Engineer: The target is tRNA 5-methylaminomethyl-2-thiouridine synthase TusB: MLHIIKSEAGFQQAKTYLKKGDDVLFVESACYLAMSVDTTQEWQCYFLEQDMDARGLVTEGRKSLQVTDFKGFVELTERHIASTTWD

The starting minibinder is: SLPITASITAGPDDVRVELTADGLTVAARALEITPRHLTVDLIVTDADRPRPLIDLDPGLALPPGAKDDPARVAAVMAEYAEYFLRRLVRRKLQ

Structure prediction before any mutation:
Amino acid sequence: MLHIIKSEAGFQQAKTYLKKGDDVLFVESACYLAMSVDTTQEWQCYFLEQDMDARGLVTEGRKSLQVTDFKGFVELTERHIASTTWD
Amino acid sequence: SLPITASITAGPDDVRVELTADGLTVAARALEITPRHLTVDLIVTDADRPRPLIDLDPGLALPPGAKDDPARVAAVMAEYAEYFLRRLVRRKLQ
Repeated sequence: MLHIIKSEAGFQQAKTYLKKGDDVLFVESACYLAMSVDTTQEWQCYFLEQDMDARGLVTEGRKSLQVTDFKGFVELTERHIASTTWD
Repeated sequence: SLPITASITAGPDDVRVELTADGLTVAARALEITPRHLTVDLIVTDADRPRPLIDLDPGLALPPGAKDDPARVAAVMAEYAEYFLRRLVRRKLQ
């Protein structure tokens, strides 16, 4: 499943549903979580590049964090049967 | 092959695109246009479902010089919307 996270509150709600094989995409203000998210989990983290750039955020050498553009976002939606948005 | 219905508005204060195919609609409205970034209100719907599949305000990259030309901004939005729509239709048919 793809989880699209729009805010920190959205991430806190989504955390108990995250499973192995899920992808998590952080957009909008949720991109601030790039500084704190635990990358040792069985799910993959993606951050929308333009939302990161708009906020002056960088991954700071956190190697398991992935930054993707809009086309990458579209590919994430295509790879999963279902997606859910958390705000 | 895939018939897409498009509605495009490219005015100085109103840039919107709406592309529909096979019951799926990708609609984008420009919220903020800066030299480097375009923020859009992006809504993706499926006529067979009660709620939007996607409802976000994501950022998009703008080519140099596009910010002052509503037609170029609309073209960027339409390119991304069509990319999304064609992949959604392809997935729905599988």

Analyst: All structures and binding effects discussed here are inferred by computation, not measured.

Engineer: The first change is R91K. Binder Arg91, on the helix, hydrogen-bonds to the backbone of target Thr77, His80 and Ile81 and rests against Glu78, His80 and Ile81. How does lysine fare?

Analyst: It is computed to be favorable, and this design becomes the running best. Lys91 keeps the bonds to Thr77 and His80 and still touches Ile81. Its amine probably suits those backbone carbonyls, though the contacts don't explain its advantage over arginine.

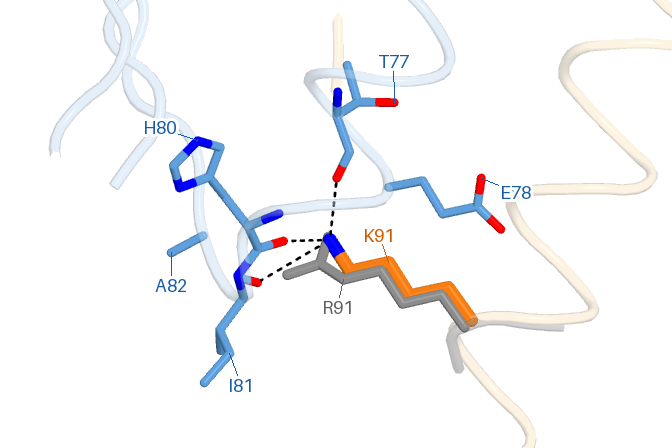
R91K beside target Thr77, Glu78, His80 and Ile81, with the old side chain gray, the new one orange and target residues blue. In every panel, a dashed line is a polar contact in that particular model; only those that persist from model to model count as bonds in the text.

Engineer: What about A61K? Binder Ala61, on a strand, only grazes target Gln50.

Analyst: That is computed to be strongly unfavorable. No reliable bound arrangement emerges, perhaps because the long, charged side chain is hard to accommodate there.

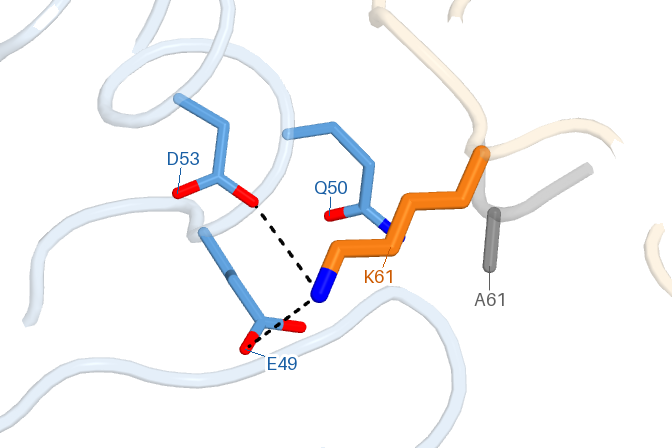
A61K near target Glu49, Gln50 and Asp53.

Engineer: Binder Leu42, on another strand, lies against target Phe70. What does L42E do?

Analyst: Glutamate is computed to be highly unfavorable, and the binder's placement becomes uncertain. Burying a charge against a nonpolar ring is probably costly.

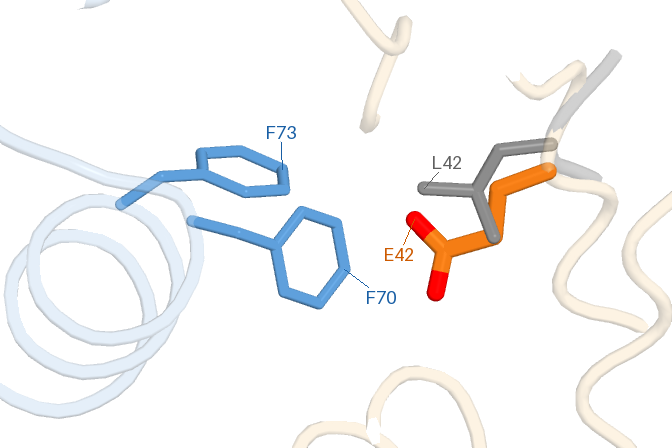
L42E overlaid on the earlier design's pose, with target Phe70 and Phe73.

Engineer: And L53F? The binder's strand residue Leu53 just brushes target Ser83.

Analyst: The change is computed to be very unfavorable, with no dependable complex. So faint a contact doesn't explain that, though the ring might disturb the binder's own packing.

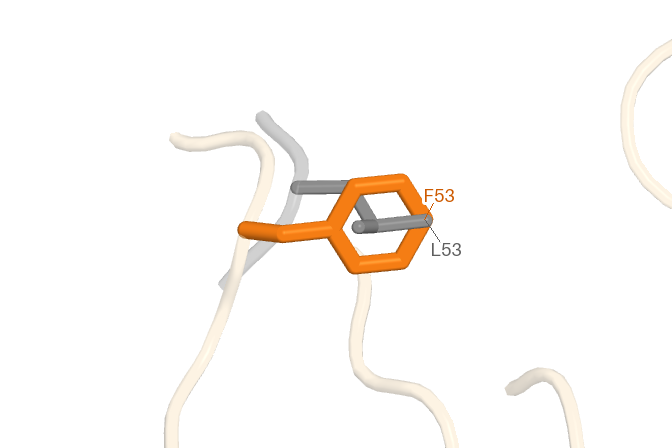
L53F overlaid on the earlier design's pose, with no target residue close enough to draw.

Engineer: On the same strand, binder Leu56 nestles among target Ile4, Lys6 and Phe73. How does L56F compare?

Analyst: It is computed to be unfavorable by a wide margin. The binder has no convincing placement, which suggests that this space cannot take a larger, rigid ring.

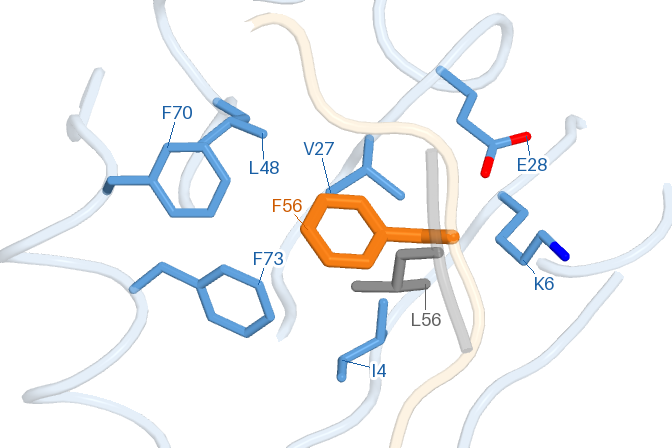
L56F among target Ile4, Lys6, Phe70 and Phe73.

Engineer: Binder Asp55 makes a backbone hydrogen bond to target Lys6. What happens with D55Q?

Analyst: Glutamine is computed to be strongly unfavorable. The backbone bond survives, and binder Phe84 gains contact with target Thr77, so the contacts don't account for the decline. The lost negative charge may matter.

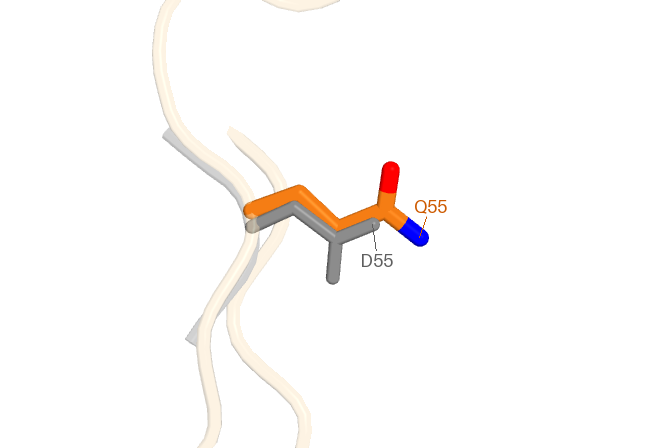
D55Q, with no target residue close enough to draw.

Engineer: From the binder's helix, Phe84 presses on target Phe70, Phe73 and Val74. What about F84M?

Analyst: This design is computed to be unfavorable. Met84 reaches the same residues, and binder Lys91 now touches target Glu78. A flexible chain probably fills this aromatic patch less well than a flat ring.

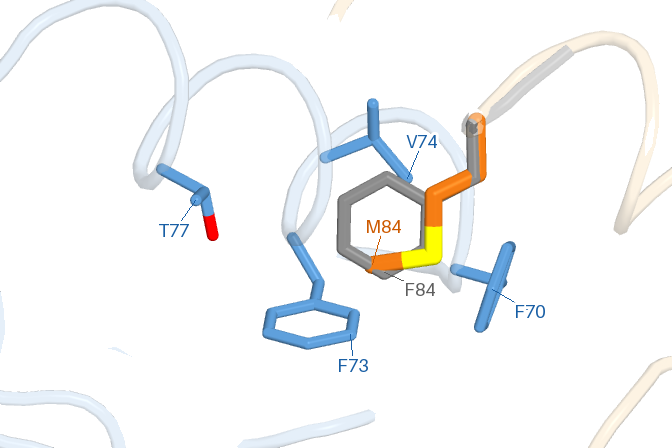
F84M against target Phe70, Phe73, Val74 and Thr77.

Engineer: Back at binder Leu56, beside target Ile4, Lys6 and Phe73, what does L56K give?

Analyst: A result computed to be highly unfavorable, without a trustworthy bound structure. Lysine would bring charge into a greasy site next to target Lys6. Together with L56F, this suggests that both shape and nonpolar character matter.

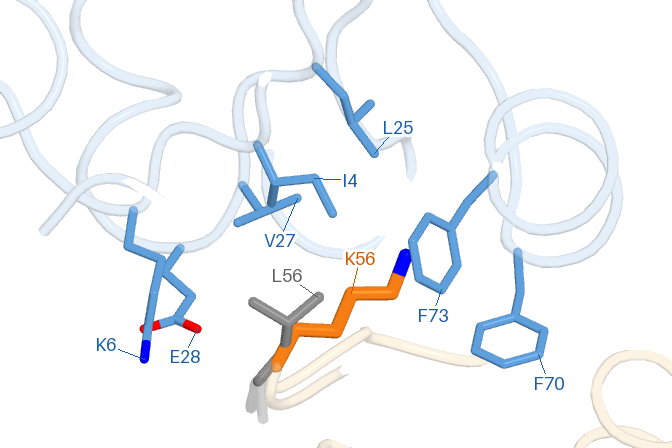
L56K overlaid on the earlier design's pose, with target Ile4, Lys6, Glu28 and Phe73.

Engineer: The running best still carries only R91K. Its strand residue Ile54 contacts target Phe73. How does I54Y do?

Analyst: Tyrosine is computed to be strongly favorable and joins R91K in the running best. Tyr54 spans target Ile4, Phe73 and Thr77 and hydrogen-bonds to target Ser83. Elsewhere, binder Asp57 settles against target Glu28, while binder Tyr83 loses its hydrogen bond to target Glu75. The gain likely comes from a ring that covers more surface while its hydroxyl finds a polar partner.

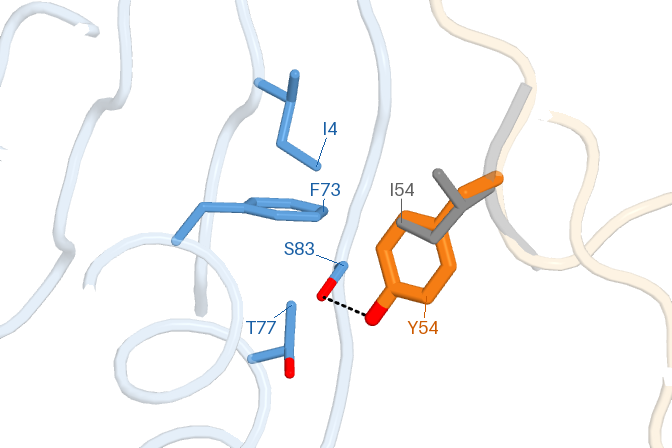
I54Y with target Ile4, Phe73, Thr77 and Ser83.

Engineer: Binder Lys91 hydrogen-bonds to the backbone of target Thr77 and His80. What follows from K91A?

Analyst: The change is computed to be very unfavorable, leaving the docking uncertain. Alanine's side chain cannot donate the bonds that both lysine and arginine make, so these probably anchor the end of the helix.

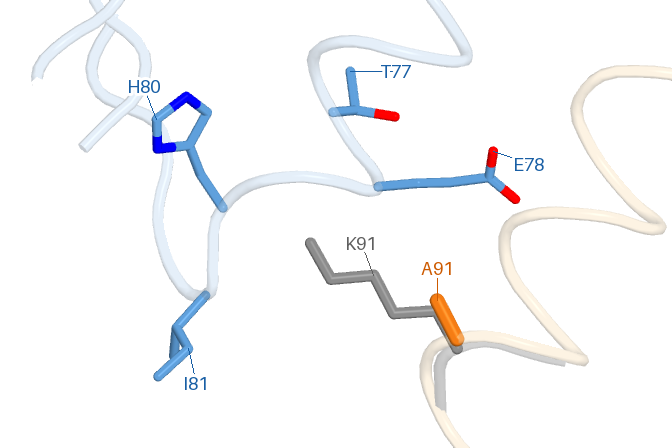
K91A overlaid on the earlier design's pose, with target Thr77, Glu78, His80 and Ile81.

Engineer: Binder Asp57, in a loop, touches target Glu28 and makes a backbone hydrogen bond to it, bringing like charges close. What about D57A?

Analyst: It is computed to be roughly neutral, so Asp57 stays. Alanine keeps the bond and the packing while removing the charge. The repulsion may simply be mild, perhaps screened by water.

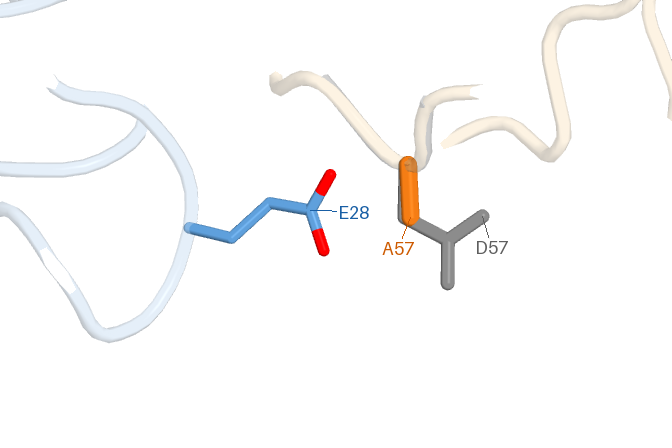
D57A beside target Glu28.

Engineer: With Tyr54 in place, binder Ala61 rests against target Gln50. How does A61K fare in this setting?

Analyst: Here it is computed to be unfavorable. Lys61 keeps the Gln50 contact, and binder Tyr83 regains its bond to target Glu75, so the contacts offer no clear cause. Alanine comes out ahead in both settings, hinting that a small residue fits better.

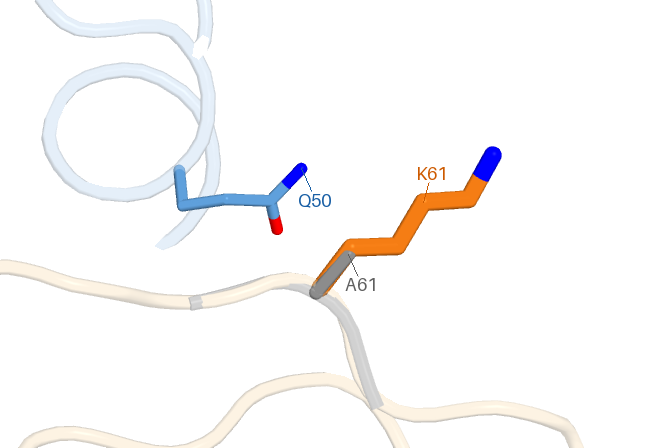
A61K beside target Gln50.

Engineer: Binder Pro58, in a loop, lightly touches target Leu48, Asp51 and Phe70. What does P58S do?

Analyst: Serine is computed to be strongly unfavorable. Its own contacts stay faint, but binder Tyr54 loses its bond to target Ser83, and binder Leu56 trades target Ile4 and Lys6 for Val27. Binder Phe84 also picks up target Thr77. Proline's rigidity probably holds the neighboring strand in position.

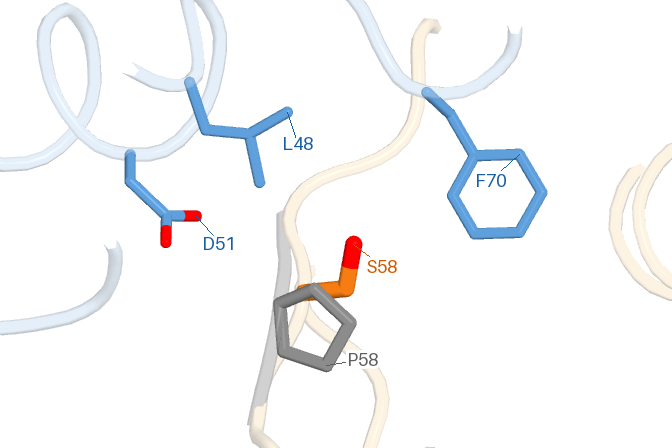
P58S near target Leu48, Asp51 and Phe70.

Engineer: And H37V? Binder His37, on a strand, leans on target Ala54.

Analyst: That change is computed to be favorable, and the running best becomes H37V/I54Y/R91K. Val37 sits against target Gln50 and Asp53, and binder Arg36 forms a salt bridge with Asp53. Valine suits strands, and its smaller size may let the arginine reach its partner.

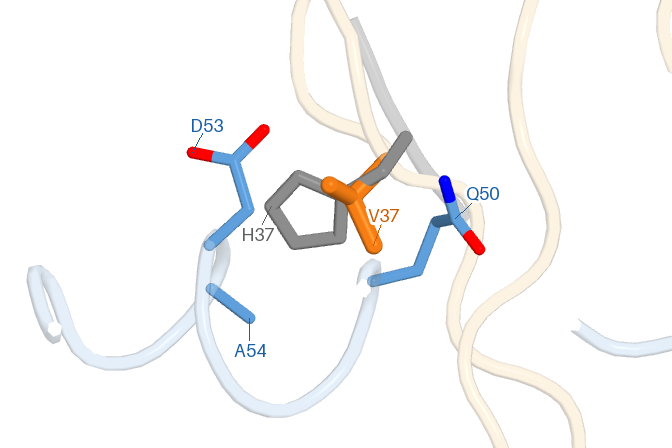
H37V with target Gln50, Asp53 and Ala54.

Engineer: Binder Tyr54 covers target Ile4, Phe73 and Thr77 and bonds to Ser83. How does Y54L compare?

Analyst: Leucine is computed to be highly unfavorable. It only skims target Ile4, Phe73 and Thr85. Binder Tyr80 also loses contact with target Lys71, and binder Arg90 loses its salt bridge to target Glu78. Like isoleucine, leucine lacks the hydroxyl and seems too short for this site.

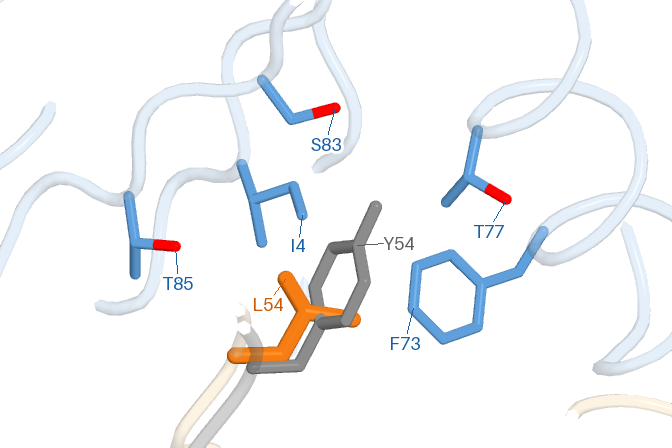
Y54L among target Ile4, Phe73, Thr77, Ser83 and Thr85.

Engineer: What about L42R, where binder Leu42 meets target Phe70?

Analyst: Arginine is computed to be very unfavorable, and no credible complex results. Since either charge fares poorly, the position probably needs a nonpolar side chain.

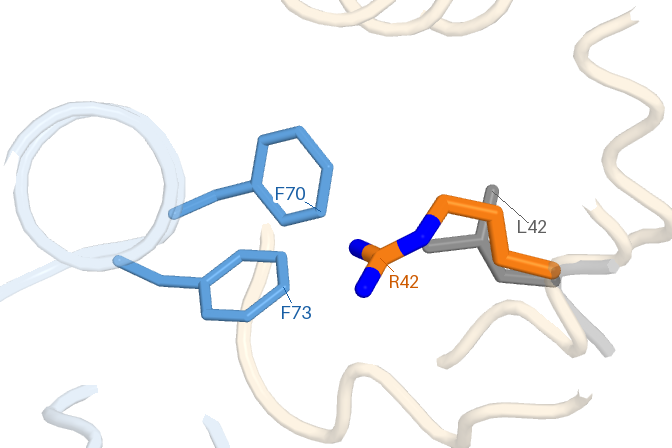
L42R overlaid on the earlier design's pose, with target Phe70 and Phe73.

Engineer: Which design is best overall?

Analyst: H37V/I54Y/R91K, which is computed to be strongly favorable relative to the start and has a confidently predicted interface. Its sequence is: SLPITASITAGPDDVRVELTADGLTVAARALEITPRVLTVDLIVTDADRPRPLYDLDPGLALPPGAKDDPARVAAVMAEYAEYFLRRLVRKKLQ

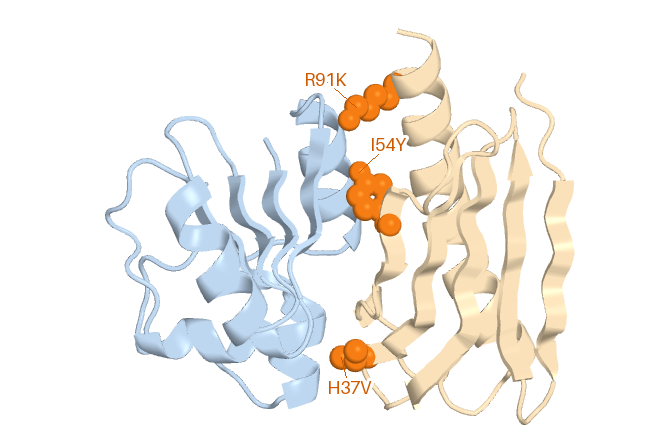
The whole final complex, with the target pale blue, the binder pale orange and the H37V/I54Y/R91K side chains as orange spheres.

Engineer: So what does this target want from a binder?

Analyst: The predictions favor a nonpolar core over target Ile4, Phe70, Phe73 and Val74. On the binder, that means leucine at 42 and 56, phenylalanine at 84, and tyrosine at 54, whose hydroxyl reaches target Ser83.

Around that core, they favor a donor at binder position 91 for the target's backbone, with lysine ahead of arginine, and valine at 37, next to the salt bridge from binder Arg36 to target Asp53. Binder Arg87 and Arg90 pair with target Glu78, though no change tests them. The predictions also favor keeping binder Leu53, Asp55 and Pro58 despite their limited side-chain contact with the target, while position 57 accepts aspartate or alanine.

They argue against charge at binder position 42, phenylalanine or lysine at 56, lysine at 61, a shorter aliphatic residue at 54, and removing the donor at 91.